# Fitting a nanobody to a charged face of UbiX

How can a binder grip a surface where acidic and basic side chains sit among exposed backbone and small nonpolar patches? A charge that suits one neighbor may repel the next. That is the problem at this site on the flavin prenyltransferase UbiX from Escherichia coli O157:H7.

Target sequence: MKRLIVGISGASGAIYGVRLLQVLRDVTDIETHLVMSQAARQTLSLETDFSLREVQALADVTHDARDIAASISSGSFQTLGMVILPCSIKTLSGIVHSYTDGLLTRAADVVLKERRPLVLCVRETPLHLGHLRLMTQAAEIGAVIMPPVPAFYHRPQSLDDVINQTVNRVLDQFAITLPEDLFARWQGA

Starting nanobody: EVQLVESGGRLVRTGGSLRLSCAASGFISIIKLMGWFRQAPGKEREVVAAILPKHGTTWHADFVKGRFTISRDNAKNTVYLQMNSLKPEDTAVYYCAAAEVAEGFSDENAYDYWGQGTQVTVSS

Modelled complex:
């Protein structure tokens, strides 16, 4: 049994985190551990029709962002690593500086010190130099910086195709293979 | 709607063993977490053990560790509590509970569905 930590922060794109949880719900060898920042709860409400409880019910385990004693705050709790989708600049900054004032940044800090994969789907546009420097620093300490920027050469046919493309790229970072019928091929068919 | 039915509670002697069962029925696909709680007379209800049925991940309270074991049979949608080396202080009504969101496994308020309870009495 493998565990994946899924973080959702307050940047635009809450639907990406929701879609990732929906996809992983049917992947039986992955136990998902959800952490949502306080800001993510507001973004979810603004951008989607999903309630907080509906999103929490998609995950196998939900952790309160204030519970810094949770299992995922310990290096002895084995995981595949962590993805933060979307990742706000605030969350990025906290990770870069090991300012772990909540479970979301604490779990990321643990993942880094245990040398497990950390994928940060940073969403902010436009970017100023300070943002770019934070991304550089995160990459230097071992995080994968993967903004949710879609490719179009496969000609997506819907918004869902675009969202699923990003989710598929996240799964690739953890070598997670889906059953054939869960996603159409990444080109949206 | 989820329904939980406990069985197996009875009188046993100190040092004895007992297995409780909790059968889940109804819309069980929404259940993420199941647990056993107990309430002794005059005391607050407390978590004994919990399980994530999908993966079989378990937790046990420290006061029962090594003596009680939670387990599942997904084919029967049933969760068990094997109780060994029973002591008089284990006398309580034991409740099965289930949650749609697996958060705060020791917090009784996190559980959405409850059984009626089954009495376990451990005699000297």
């Amino acid at each position: 049994m493998k565990r994946l930590i899924v973080g959702i922060s307050g940047a635009s794109g809450a639907i990406y985190g929701v879609r990732l949880l929906q996809v992983l719900r049917d992947v039986t060898d992955i136990e998902t551990h959800l952490v949502m920042s306080q800001a993510a709860r507001q973004t979810l409400s603004l951008e989607t029709d999903f309630s907080l409880r509906e999103v929490q019910a998609l995950a196998d385990v939900t952790h309160d962002a204030r519970d810094i004693a949770a299992s995922i705050s310990s290096g002895s709790f084995q995981t595949l690593g962590m993805v933060i989708l979307p990742c706000s600049i605030k969350t990025l900054s906290g990770i870069v500086h090991s300012y772990t004032d909540g479970l979301l940044t604490r779990a990321a800090d643990v993942v880094l010190k245990e040398r497990r994969p950390l994928v940060l789907c940073v969403r902010e546009t436009p970017l100023h130099l300070g943002h770019l420097r934070l991304m550089t620093q995160a990459a230097e300490i071992g995080a994968v910086i993967m903004p949710p920027v879609p490719a179009f050469y496969h000609r997506p046919q819907s918004l869902d195709d675009v969202i699923n493309q990003t989710v598929n790229r996240v799964l690739d970072q953890f070598a997670i293979t889906l059953p054939e019928d869960l996603f159409a091929r990444w080109q949206g068919a | 709607e989820v329904q939980l039915v406990e069985s197996g509670g009875r009188l046993v002697r100190t040092g004895g063993s007992l297995r409780l069962s909790c059968a889940a029925s109804g819309f069980i696909s929404i259940i993420k977490l199941m647990g056993w709680f107990r309430q002794a007379p005059g005391k607050e209800r407390e978590v004994v053990a919990a399980i994530l049925p999908k993966h079989g991940t378990t937790w046990h309270a420290d006061f029962v560790k090594g003596r009680f074991t939670i387990s599942r049979d997904n084919a029967k949608n049933t969760v068990y509590l094997q109780m060994n080396s029973l002591k008089p202080e284990d006398t309580a009504v034991y409740y099965c509970a289930a949650a749609e969101v697996a958060e705060g496994f020791s917090d009784e308020n996190a559980y959405d569905y409850w059984g009626q309870g089954t009495q376990v009495t451990v005699s000297s």

The structures and binding effects here are a prediction model's presumably sensible estimates, and none has been measured. Numbering runs sequentially along each chain, without an antibody scheme. Each candidate is compared with its parent, the best design so far.

## CDR2 and CDR3 among the target's charges

Candidate 1. What do T57->E, V101->I and F105->Y do to the starting nanobody?

Prediction: A gain in affinity is expected, and this becomes the parent. In CDR2, position 57 trades a hydrogen bond to target E31 for a salt bridge with target R3 and contact with M1, although E31 is now a nearby like charge. In CDR3, I101 rests against target R53, Q56 and A57, as valine did, while position 105 has no lasting contact either way. Binder E100 also gains a salt bridge to target R53. The new ion pairs plausibly help, but no substitution is isolated.

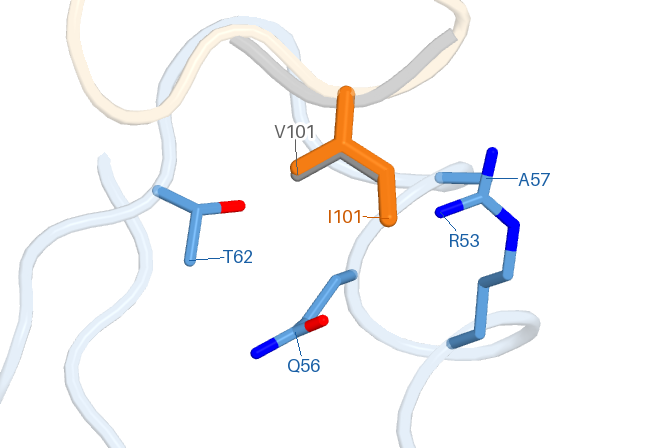
V101->I beside target R53, Q56, A57 and T62, with the old side chain gray, the new one orange and target residues blue. Only one of the repeated predictions is pictured each time, with dashes for its possible hydrogen bonds; the discussion ignores those that don't recur across predictions.

Candidate 2. How does CDR2 respond to K54->F, H55->N and E57->Q?

Prediction: A large loss is computed. In the parent, K54 and E57 form salt bridges with target D60 and R3, respectively, and H55 hydrogen-bonds to D60. Neutral replacements cannot keep those ion pairs, a likely cost, though the new complex is too uncertain to assign contacts.

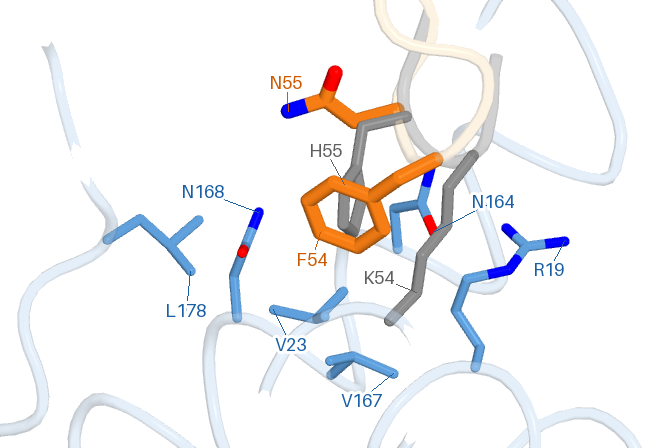
K54->F and H55->N, with the old binder overlaid on the new pose, near target R19, V23, N164 and V167.

Candidate 3. What follows from K54->Y with E100->D?

Prediction: This is expected to be a much weaker binder, and it cannot be placed reliably. Tyrosine lacks the charge that pairs K54 with target D60. Aspartate keeps the charge of E100 but shortens its reach toward target R53. Either could matter.

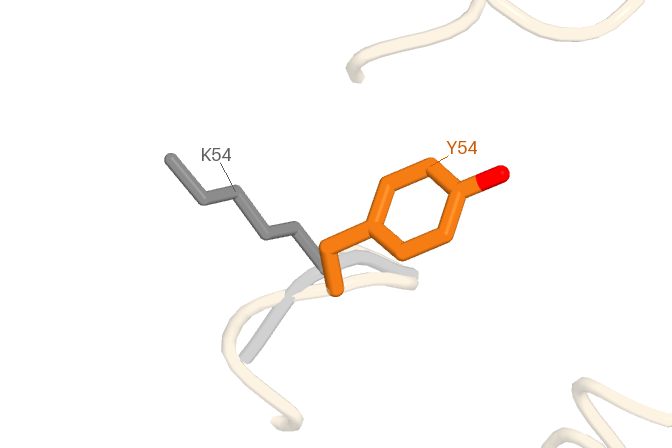
K54->Y, with the old binder overlaid on the new pose and no target residue near enough to draw.

## CDR1 and CDR2 around target D60

Candidate 4. How do K32->R, E57->S and I101->V compare with the parent?

Prediction: Affinity is expected to stay about level, so the parent stands. In CDR1, K32 hydrogen-bonds to the backbone of target A57. Arginine adds a bond to the target's L58 backbone and a salt bridge to D60, but approaches the positive R25. S57 hydrogen-bonds to target E31, V101 keeps the same neighbors, and the salt bridges from binder positions 57 and 100 disappear. Gains and losses may cancel.

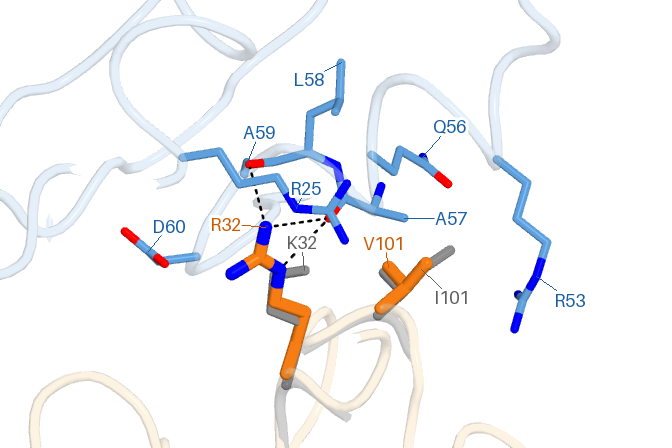
K32->R and I101->V among target R25, R53, A57, L58 and D60.

Candidate 5. What if K32->R and E57->S come with H55->F?

Prediction: Little change is computed, and nothing is carried forward. F55 gives up histidine's hydrogen bond to target D60 but spreads across the target's T28, D29 and I30. R32 bonds to the backbone of target A57 and A59. Losing the salt bridge from E57 to target R3 may offset these additions.

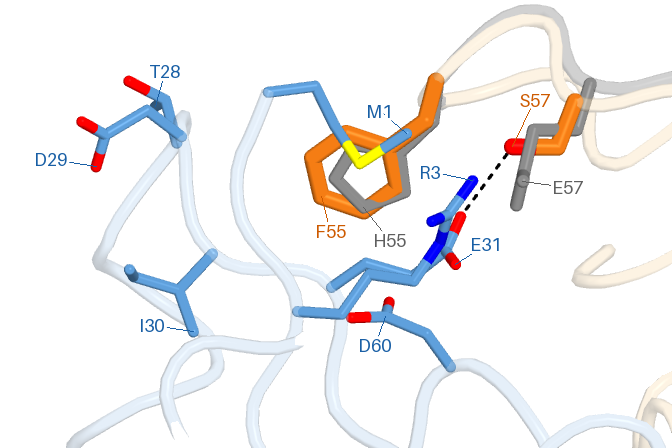
H55->F and E57->S beside target M1, R3, T28 to E31 and D60.

Candidate 6. What is the effect of K54->Y, H55->R and E57->Y?

Prediction: The set is expected to reduce affinity sharply. No trustworthy pose emerges, but the tyrosines cannot preserve the salt bridges to target D60 and R3, and three bulky replacements may crowd CDR2.

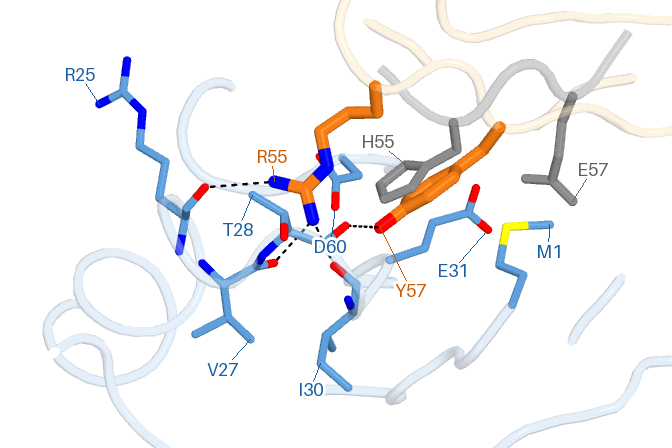
H55->R and E57->Y near target M1, R25, E31 and D60.

Candidate 7. Where do I30->R, K32->R and E103->M lead?

Prediction: They are computed to be favorable, and all three enter the parent. R32 again adds the target's L58 backbone and D60 to its partners, this time with binder E57 retained. M103 lies against target T62 as glutamate did, but without a negative charge near target D64. Extra polar bonds and less repulsion could both contribute. Binder position 30 makes no persistent contact before or after.

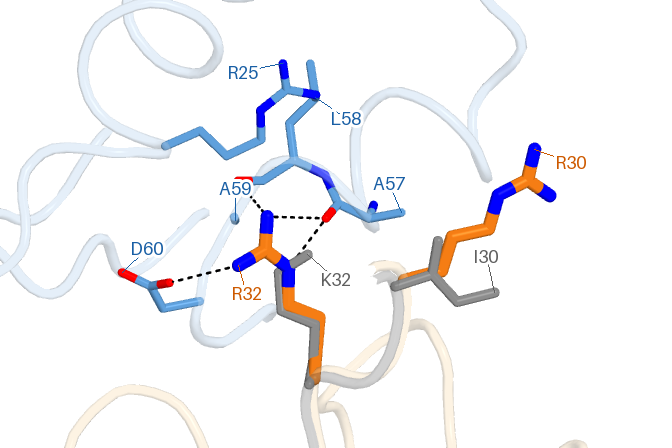
K32->R and I30->R, with target R25 and A57 to D60.

Candidate 8. How does the new parent take R32->W, L52->Y and H55->F?

Prediction: A large predicted loss results, with no dependable pose. Tryptophan cannot reproduce arginine's salt bridge and multiple hydrogen bonds. L52 only grazes target E31, D60 and V61, yet tyrosine may not fit there. F55 was tolerated in candidate 5, making it the less likely cause.

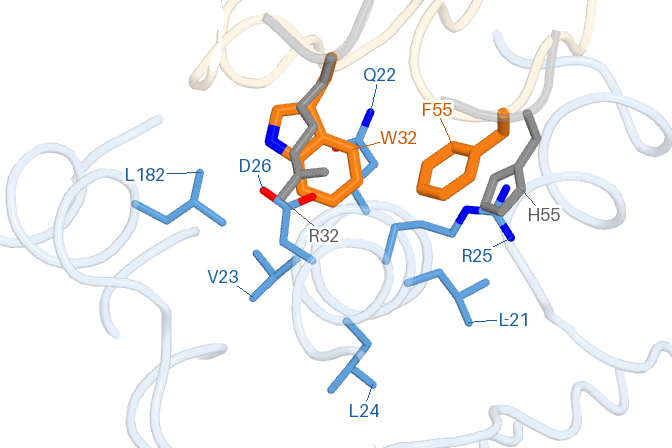
R32->W and H55->F, with the old binder overlaid on the new pose, near target L21 to D26.

## The target's T28 to E31 stretch and the CDR3 contacts

Candidate 9. What happens with H55->F and G104->S?

Prediction: This is expected to be a stronger binder and becomes the parent. H55 touched target M1 and E31 and hydrogen-bonded to the T28 backbone. F55 loses that bond but covers M1 and the whole stretch from T28 to E31. Broader packing is the likelier explanation, since binder position 104 has no stable contact, though serine could influence the shape of CDR3.

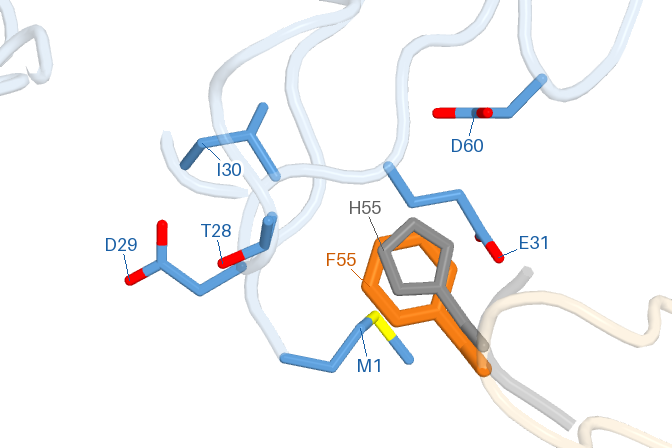
H55->F against target M1, T28 to E31 and D60.

Candidate 10. What comes of restoring starting residues through F55->H, E57->T and I101->V?

Prediction: The combination is computed to be unfavorable. H55 hydrogen-bonds to target D60 and the T28 and I30 backbone, T57 bonds to target E31, and V101 keeps isoleucine's partners. However, the salt bridges from binder E57 to target R3 and from binder R32 to target D60 vanish. The added hydrogen bonds apparently do not compensate.

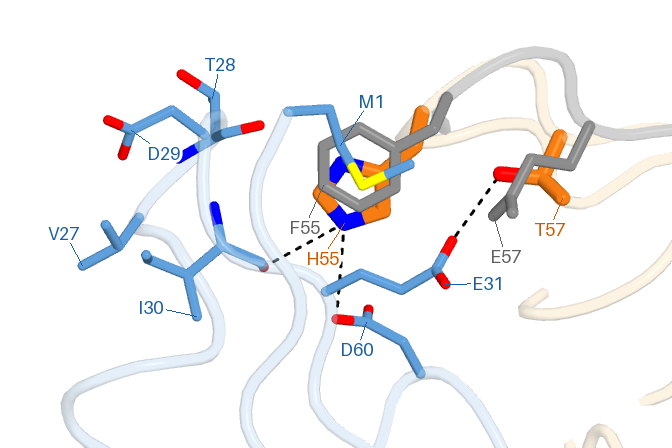
F55->H and E57->T beside target M1, T28, I30, E31 and D60.

Candidate 11. How do L52->V and K54->W fare?

Prediction: Much weaker binding is expected, and the pose is uncertain. Valine trims a residue that had only slight contact, while tryptophan removes the charge facing target D60. Every aromatic tried at position 54 accompanies a large predicted loss, suggesting that lysine matters, although it is never replaced alone.

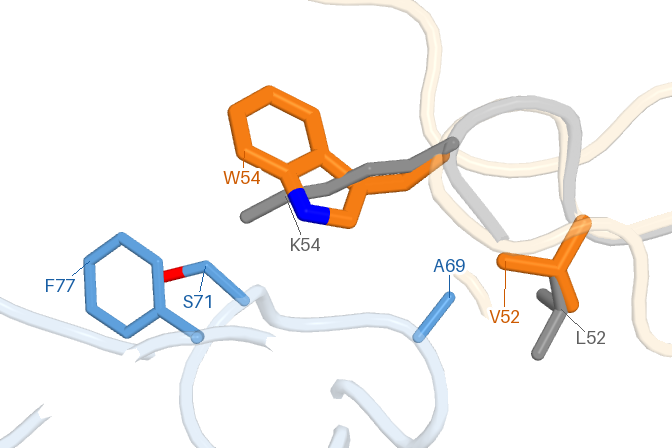
K54->W and L52->V, with the old binder overlaid on the new pose, near target A69, S71 and F77.

Candidate 12. What about L52->V with E57->K and E100->W?

Prediction: These are expected to reduce affinity greatly. The parent's E57 and E100 pair with target R3 and R53. Reversing one charge and removing the other probably suits those arginines poorly, but without a reliable pose the cause, including any role for V52, stays open.

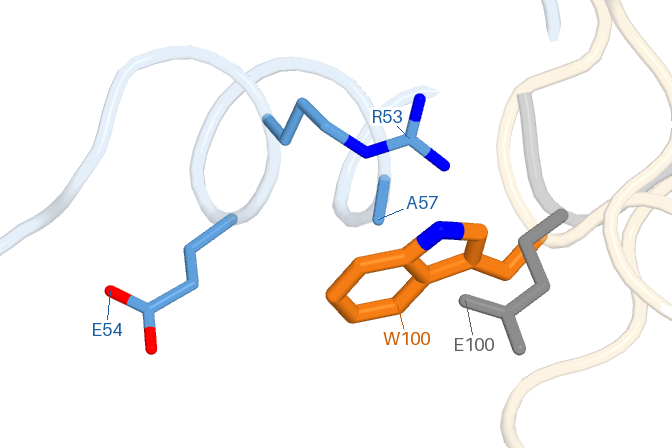
E100->W near target R53, E54 and A57.

Candidate 13. What do the added hydroxyls of F55->Y and A102->T bring?

Prediction: The pair is computed to be strongly unfavorable. Y55 bonds to the backbone of target I30 but leaves T28 and D29, and binder E57 loses touch with target M1. T102 keeps the backbone hydrogen bond with target T62, adding a bond to the D60 backbone and contact with V61. Reduced CDR2 packing may contribute, but the contacts do not explain so large a loss.

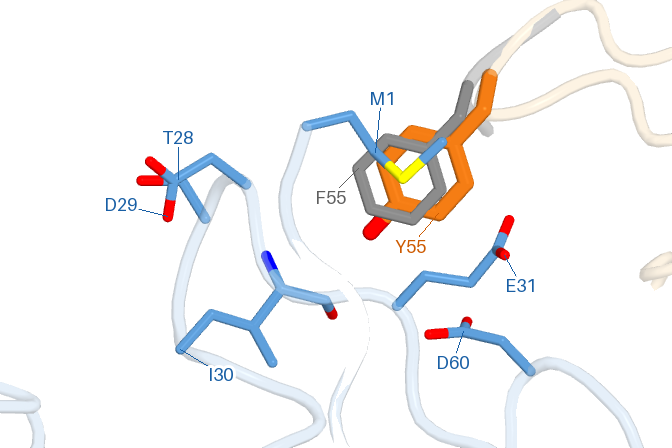
F55->Y beside target M1, T28 to E31 and D60.

Candidate 14. What if F55->H and E57->T are joined by Y105->F?

Prediction: A large loss is predicted. Contacts shift much as in candidate 10, with hydrogen bonds gained and the salt bridges of binder E57 and R32 lost. The steeper drop hints that Y105 matters, perhaps by supporting CDR3, but neither ring contacts the target steadily, so the difference remains unexplained.

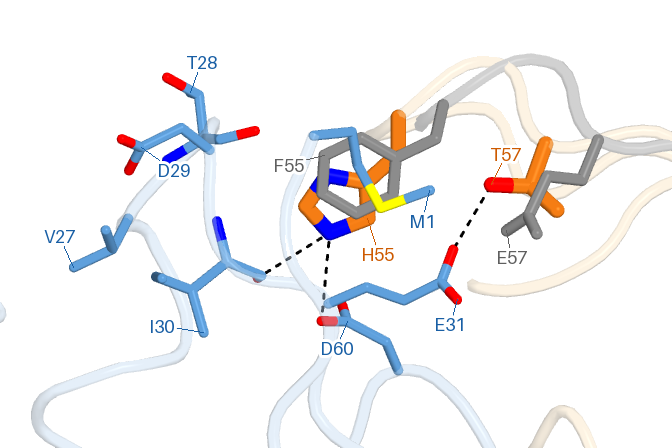
F55->H and E57->T with target M1, V27 to E31 and D60.

## The whole interface

Candidate 9 is the best design, with a confidently modelled interface and much stronger predicted binding than the start. It carries I30->R, K32->R, H55->F, T57->E, V101->I, E103->M, G104->S and F105->Y.

Final sequence: EVQLVESGGRLVRTGGSLRLSCAASGFISRIRLMGWFRQAPGKEREVVAAILPKFGETWHADFVKGRFTISRDNAKNTVYLQMNSLKPEDTAVYYCAAAEIAMSYSDENAYDYWGQGTQVTVSS

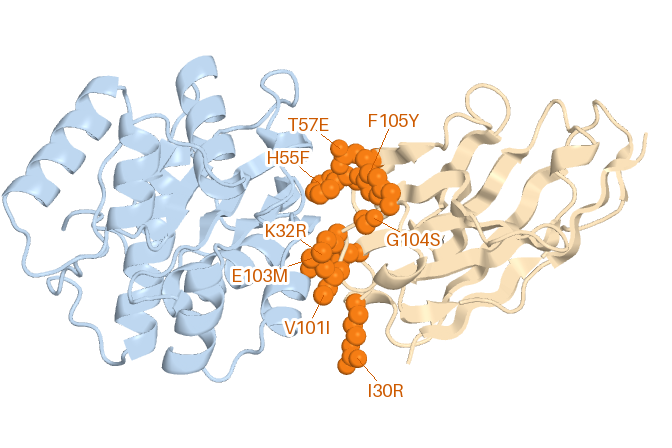
The final complex, with the target pale blue, the binder pale orange and side chains that differ from the start as orange spheres.

The predictions favor matched charges: binder R32 and K54 at target D60, binder E57 at target R3, and binder E100 and D112 at target R53. R32 also bonds to the target backbone from A57 to A59. For packing, they favor F55 across target M1 and T28 to E31, I101 against the target helix bearing R53, and uncharged M103 on target T62, whose backbone pairs with the binder's small A102.

They argue against aromatics at binder positions 32 and 54, removing the acids at 57 and 100, and combining Y55 with T102. Because substitutions came in groups, each preference is an inference, but together they favor keeping salt bridges and broad packing over trading them for more hydrogen bonds.